# Reading the interface between a minibinder and ArsD

A loop glutamine stands out at this site, offering a binder both a long polar side chain and an accessible stretch of backbone. It belongs to the target, the arsenical resistance operon trans-acting repressor ArsD from Verrucomicrobiota. All structures and outcomes here come from computation, not measurement.

Target sequence: MKTIQVYDPAMCCSTGICGTNVDPDLVNFAAMLSQLSGQGVKVERQNLGQQPMAFAQNPAVKDALQKEGTAVLPLIFLDGEIYMKGRYPNHDERPAFFRAALGIKEEAAS

Starting binder sequence: PSPRARADIRLLRAIRRYIQIYHGEMKRMKAVAGPADAREIQREMDKQAANIRLLTRLIRQLQ

Co-folded model of the target and the binder:
């Protein structure tokens, strides 16, 4: 079983209230995570505004924040390894992430 | 304080600053929200305020 950990910035990621500017990649990523969770993938999300201690207590997250600041967020882990940082996967990137989260080998690497 | 304590203080202050910025933004959003959304925004703002107080205490303990 794969585990996804997402460390989100404070704005618009944890509240569900995004005002007038909603990042489509964030919305589509959230929908994909919901699908993965329904298929047995463990999904953990932490928001800097709601769970700041989770950021300060995770060594990899702490180190990334100390080195790069909040520009490193969102910080996305797959099975404890950094998969992506600084942005959410876009339309072209989500299918590969979805397959990786389910343990399906990436075909595009040929 | 030790070099590690100073680095931790800088990180906690940076986190607190970002929470304070977002708390201000949510206050503005609350001012124009409908009643149900305003209640939800207030709940989030209350959590942010509690975390600002927690971070302030931790920073003081490290000094």
């Amino acid at each position: 079983m794969k585990t996804i950990q997402v460390y989100d910035p404070a704005m618009c990621c944890s509240t569900g209230i995004c005002g007038t500017n909603v990042d489509p990649d964030l919305v589509n990523f959230a929908a994909m995570l919901s699908q993965l969770s329904g298929q047995g993938v463990k999904v953990e999300r932490q928001n800097l505004g709601q769970q700041p201690m989770a950021f300060a207590q995770n060594p990899a997250v702490k180190d990334a924040l100390q080195k790069e600041g909040t520009a490193v967020l969102p910080l996305i882990f797959l099975d404890g390894e950094i998969y992506m940082k600084g942005r959410y996967p876009n339309h072209d990137e989500r299918p590969a992430f979805f397959r990786a989260a389910l343990g399906i080998k990436e075909e595009a690497a040929s | 304080p030790s070099p590690r304590a100073r680095a931790d203080i800088r990180l906690l202050r940076a986190i607190r600053r970002y929470i304070q910025i977002y708390h201000g933004e949510m206050k503005r959003m609350k001012a124009v929200a409908g009643p149900a959304d305003a209640r939800e925004i207030q709940r989030e703002m209350d959590k942010q305020a509690a975390n600002i107080r927690l971070l302030t205490r931790l920073i003081r303990q490290l000094q």

The 63-residue minibinder meets the target with two helices. Helix 1 lies against target A10, M11, L48 and the stretch from K62 to T70. Helix 2 runs past target I17, that glutamine (Q50), P52 and M53. Each trial edits the best design so far, called the reference, and is compared with it.

1. D37L replaces a helix 2 aspartate that has no steady contact with the target. Placed in the reference, it shifts predicted binding unfavorably and is dropped. The variant cannot be positioned reliably on the target, so contacts do not explain the loss.

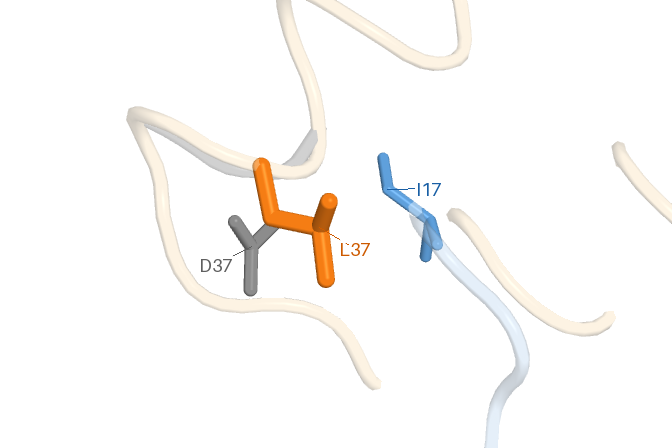
D37L is shown near target I17 with the variant laid onto the earlier design's pose, the old side chain gray, the new one orange and the target residue blue. Here and below, any dashes link polar atoms that lie close in one sampled model; a bond that most other predictions lack is treated as absent in the text.

2. M26N puts a short amide in place of a helix 1 methionine that makes no consistent target contact. Predicted affinity is compromised, and M26 stays. No dependable model of the complex emerges, so a need for nonpolar bulk here is only a guess.

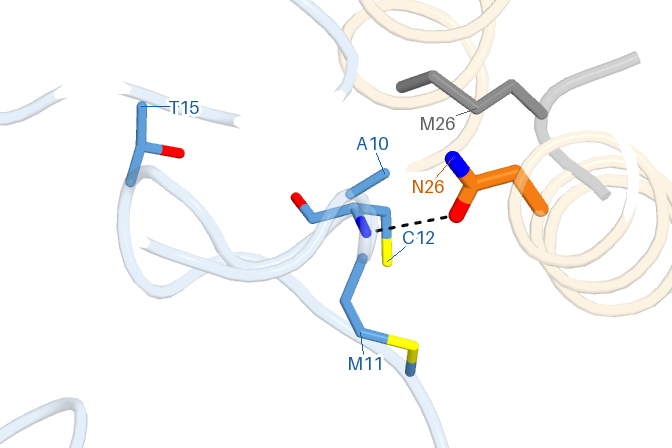
M26N is shown with target A10, M11, C12 and T15.

3. Y22N removes a helix 1 aromatic ring that rests on target A10 and M11. According to the prediction, the variant binds far better, and it becomes the reference. N22 still touches A10, while binder Y18 gains packing on target P9 and A10, and binder D37 reaches target I17. The smaller side chain probably lets the binder settle closer to these loop residues.

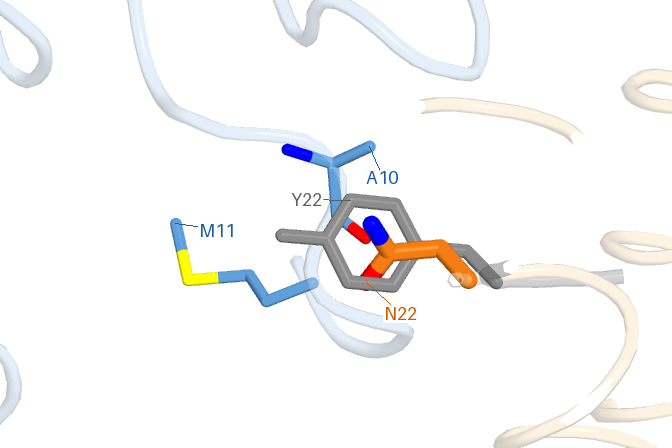
Y22N is shown with target A10 and M11.

4. D8T changes the helix 1 aspartate that forms a salt bridge with target K62. With this edit the modelled interaction is undermined, so D8 is kept. Threonine only grazes K62, and the backbone hydrogen bond between binder E44 and target Q50 also disappears. A neutral hydroxyl is likely a poor substitute for a carboxylate opposite a positively charged lysine.

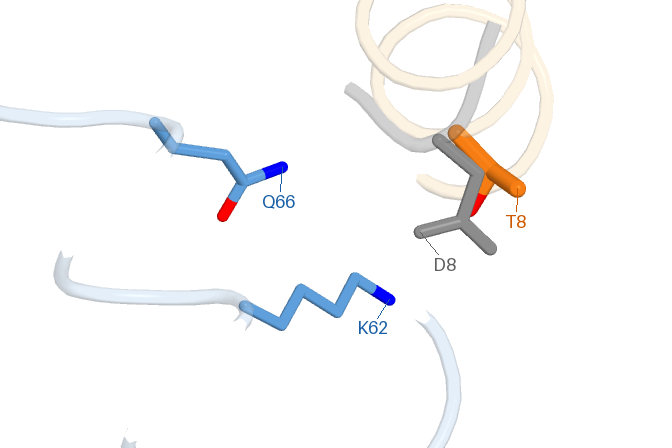
D8T is shown with target K62 and Q66.

5. E44L replaces the helix 2 glutamate that shares a backbone hydrogen bond with target Q50. Relative to the reference, it strengthens the predicted association and is carried forward. L44 preserves the bond and adds packing against Q50, although binder Y18 loses touch with target P9. Leucine plausibly covers this surface without the cost of stripping water from a charged group.

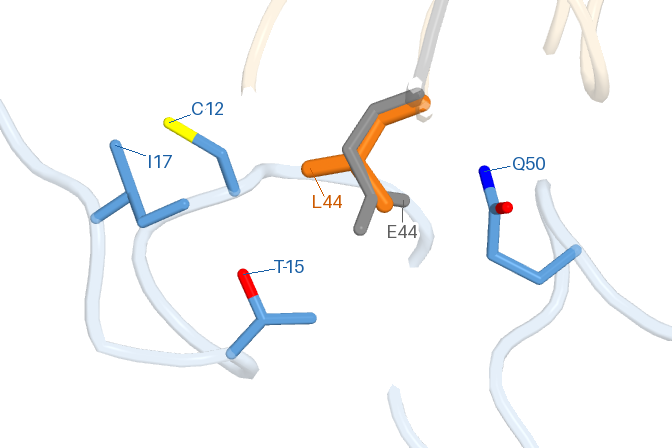
E44L is shown with target C12, T15, I17 and Q50.

6. I19W enlarges a helix 1 isoleucine that sits against target G49 and P52. In the computational screen, it is predicted to weaken binding greatly, and I19 stays. The variant has no trustworthy bound arrangement to inspect. One reasonable inference is that the large, rigid indole cannot fit where isoleucine lies close to the target.

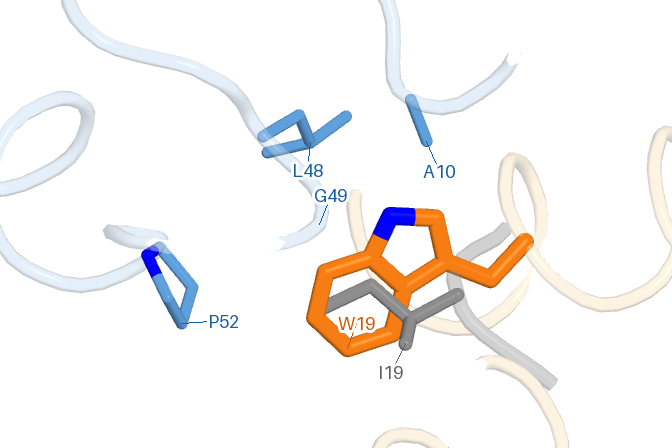
I19W is shown with target A10, L48, G49 and P52.

7. A7Q lengthens a helix 1 alanine that only brushes target Q66. Placed in the reference, it leaves predicted binding about where it was and is not adopted. Q7 packs against Q66 and hydrogen bonds to it, and binder M29 picks up target I17. The new bond may do little more than replace bonds that both glutamines would otherwise make with water.

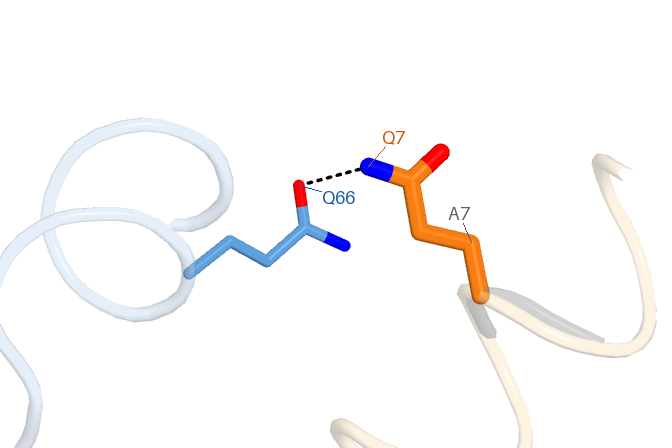
A7Q is shown with target Q66.

8. Y18L replaces a helix 1 tyrosine that hydrogen bonds to the backbone of target A10 and lies against A10, L48 and T70. Predicted affinity is essentially unaltered, and the reference stands. Leucine retains only the T70 contact. That so much can go without penalty suggests the tyrosine's extra interactions are offset by some cost of accommodating it.

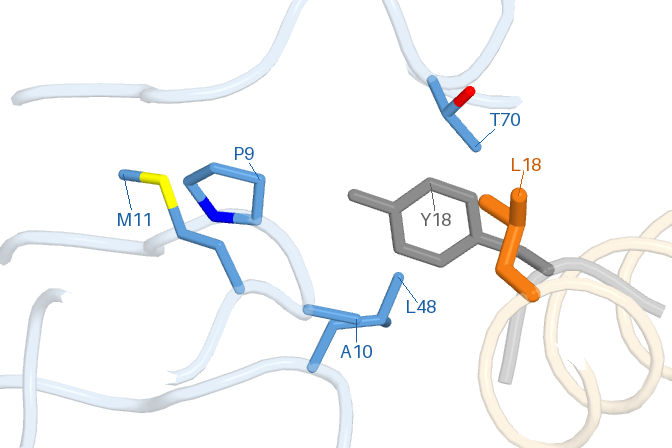
Y18L is shown with target P9, A10, M11, L48 and T70.

9. N22F puts a ring back on helix 1, where the reference's asparagine now touches target A10 and M11. The prediction has this variant binding worse than the reference, so N22 remains. Phenylalanine touches the same residues, so the partners alone do not explain the difference. Both tyrosine and phenylalanine trail asparagine, which suggests that aromatic bulk suits this loop poorly.

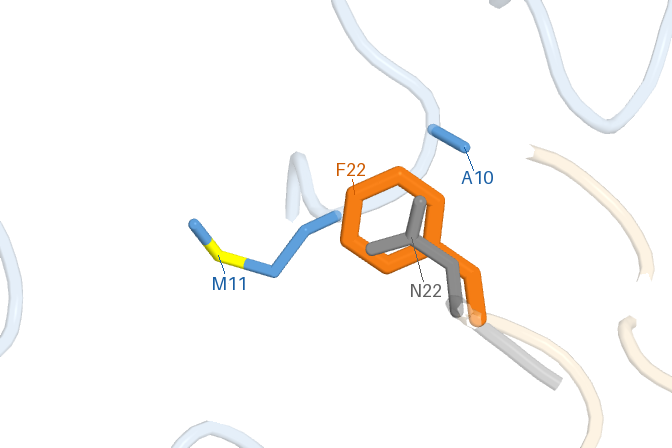
N22F is shown with target A10 and M11.

10. E40F exchanges a helix 2 glutamate that leans on target I17 for an aromatic residue. The edit undermines the computed interaction and is discarded. F40 makes no lasting target contact. Although a nonpolar ring seems a natural partner for isoleucine, the flexible glutamate may reach I17 in a way the ring cannot.

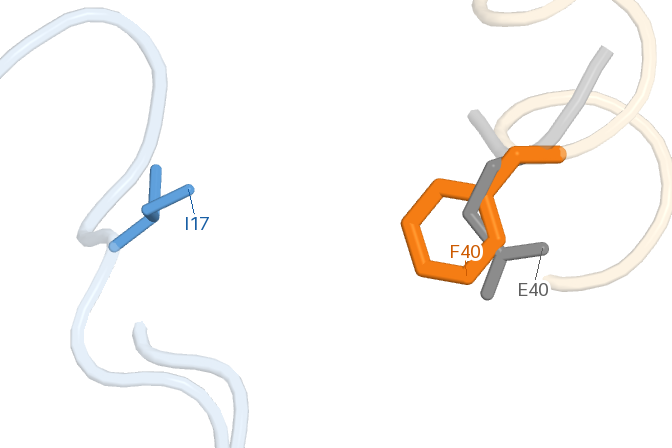
E40F is shown with target I17.

11. L54F alters a helix 2 leucine that packs against target M53. Relative to the reference, it does not appreciably change the predicted association, and L54 is retained. Phenylalanine also rests on M53. The pliable methionine side chain can presumably adapt to either nonpolar shape, with no clear reward for the larger one.

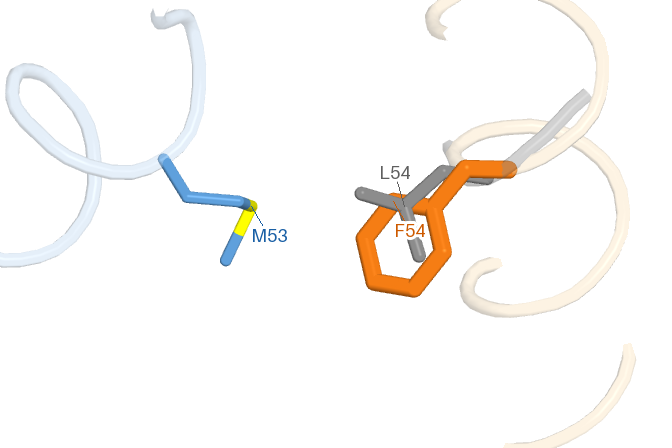
L54F is shown with target M53.

12. A7T introduces a small, branched polar residue on helix 1, where alanine just reaches target Q66. The screen predicts roughly unchanged binding, and A7 stays. Threonine makes the same glancing contact. With alanine, glutamine and threonine all faring alike, this position appears to lie on a tolerant rim of the interface.

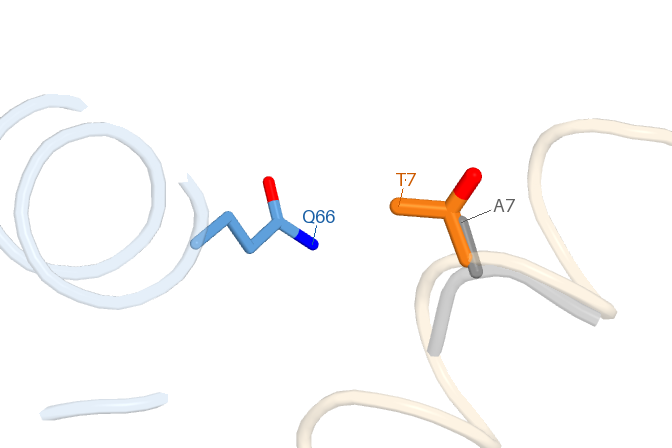
A7T is shown with target Q66.

13. Q48D shortens and charges a helix 2 glutamine that lies against target G49. Placed in the reference, it shifts predicted binding sharply for the worse and is rejected. The variant finds no reliable placement on the target. Because glycine offers only backbone, a nearby carboxylate might lose its water and face carbonyl oxygens without any compensating charge. Aspartate is also a poorer helix former than glutamine.

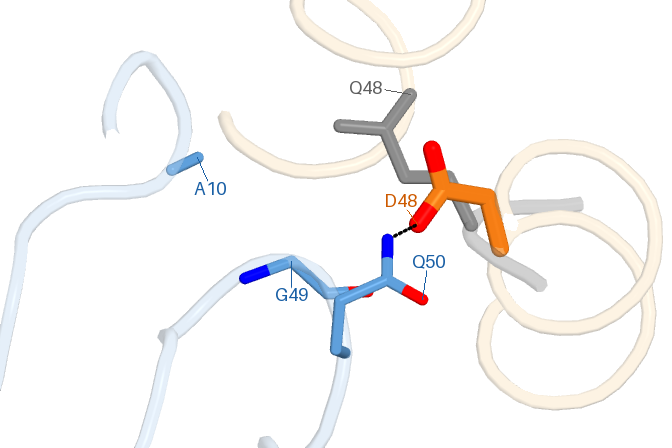
Q48D is shown with target A10, G49 and Q50.

14. Y18A trims to a methyl group the helix 1 tyrosine that contacts target A10, L48 and T70 and hydrogen bonds to the A10 backbone. Predicted affinity is improved, and this variant becomes the reference. A18 touches only T70, while neighboring binder I19 gains packing on target L48. Since leucine here makes little difference, the benefit may require a very small side chain that lets I19 move in. Alanine's strong preference for helices could also help.

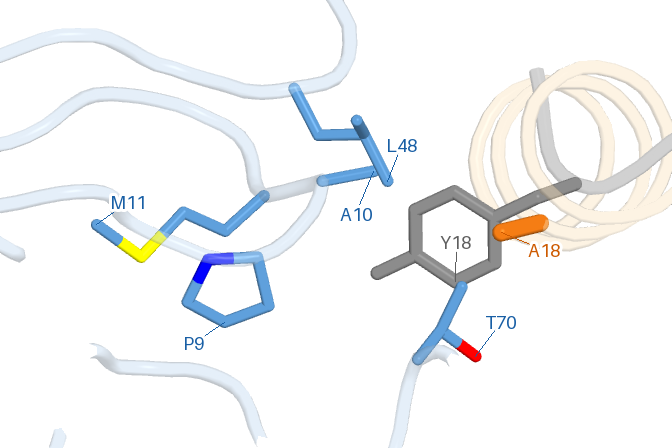
Y18A is shown with target P9, A10, M11, L48 and T70.

15. I15L moves the branch point of a helix 1 side chain that rests on target L48. According to the prediction, the variant binds about as well as the reference, which keeps I15. Leucine holds on to L48 and also reaches target L65. This nonpolar patch seems to accept either isomer, and the added contact brings no evident advantage.

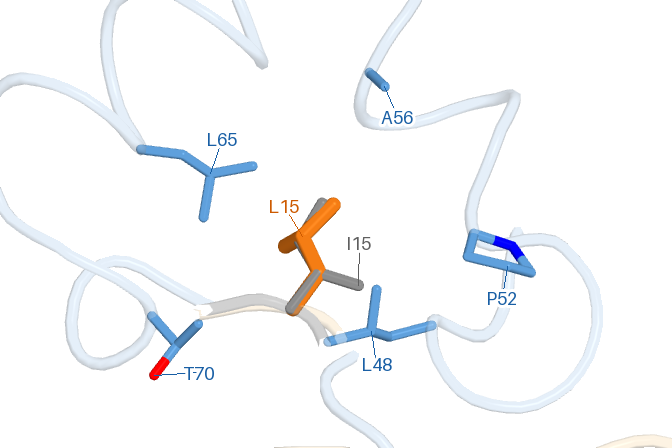
I15L is shown with target L48, P52, A56, L65 and T70.

16. L11M gives helix 1 a longer, unbranched side chain where leucine nestles against target K62, L65 and Q66. The modelled interaction is largely undisturbed, and L11 stays. Methionine keeps those partners and adds target A56, while binder D8 gains a hydrogen bond to Q66. The cost of ordering a more flexible side chain may cancel these gains.

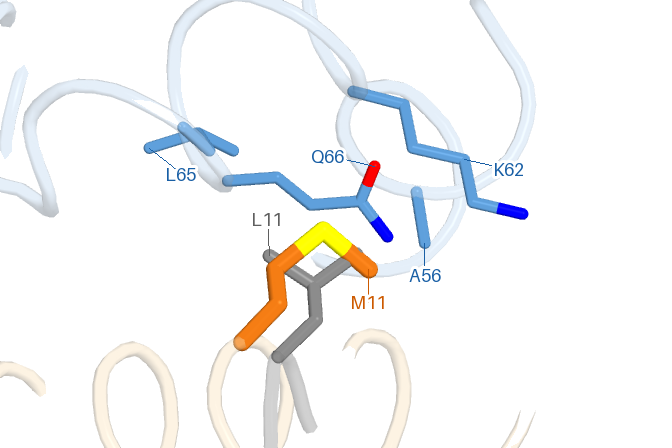
L11M is shown with target A56, K62, L65 and Q66.

17. G24A adds a methyl group to a helix 1 glycine that has no regular target contact. In the screen, it is predicted to leave binding much the same, and it is not carried forward. A24 likewise stays off the target, though binder I41 now touches target I17. Alanine usually steadies a helix, but any such effect seems too small to matter here.

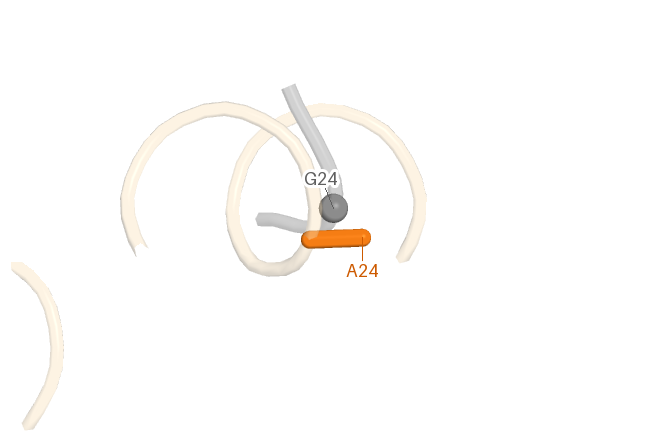
G24A is shown with no target residue close enough to be drawn.

The best design overall is Y22N+E44L+Y18A. It is predicted to bind far better than the starting design, and its interface is modelled with confidence.

Final binder sequence: PSPRARADIRLLRAIRRAIQINHGEMKRMKAVAGPADAREIQRLMDKQAANIRLLTRLIRQLQ

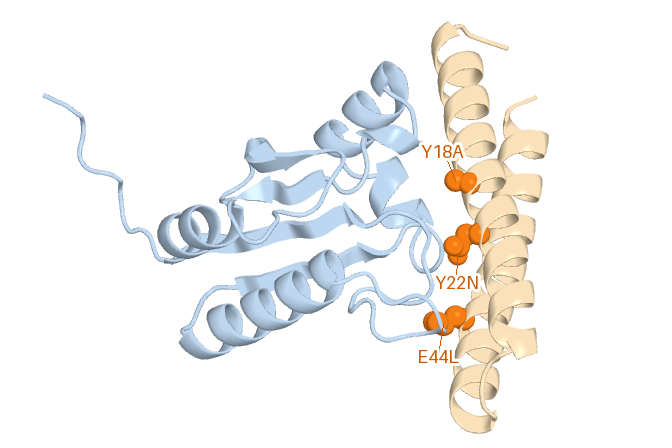
The whole final complex is shown with the target pale blue, the binder pale orange and the side chains that differ from the start as orange spheres.

On helix 1, the predictions favor an acidic D8 opposite target K62, followed by nonpolar side chains at 11, 15 and 19 that together cover target L65, L48 and P52. Position 11 accepts leucine or methionine and position 15 isoleucine or leucine, while 19 strongly prefers isoleucine to tryptophan. Smaller residues do best at 18 and 22: alanine against target T70, and asparagine, which in the final model hydrogen bonds to the backbone of target A10. Binder M26 and M29 both rest on target C12 in that model.

On helix 2, the predictions favor leucine at 44 against target C12 and Q50, glutamine at 48 over target G49, and leucine or phenylalanine at 54 on target M53. Binder N51 hydrogen bonds to the backbone of target G49 and Q50, and binder K47 and L58 add packing, though no trial tests these positions.

The changes to avoid, by these predictions, are aromatic rings at binder positions 19, 22 and 40, aspartate at 48, asparagine at 26, leucine at 37 and loss of the charge at 8. Overall, the models favor side chains that fit closely against the target's loops, and an added contact does not by itself improve predicted binding.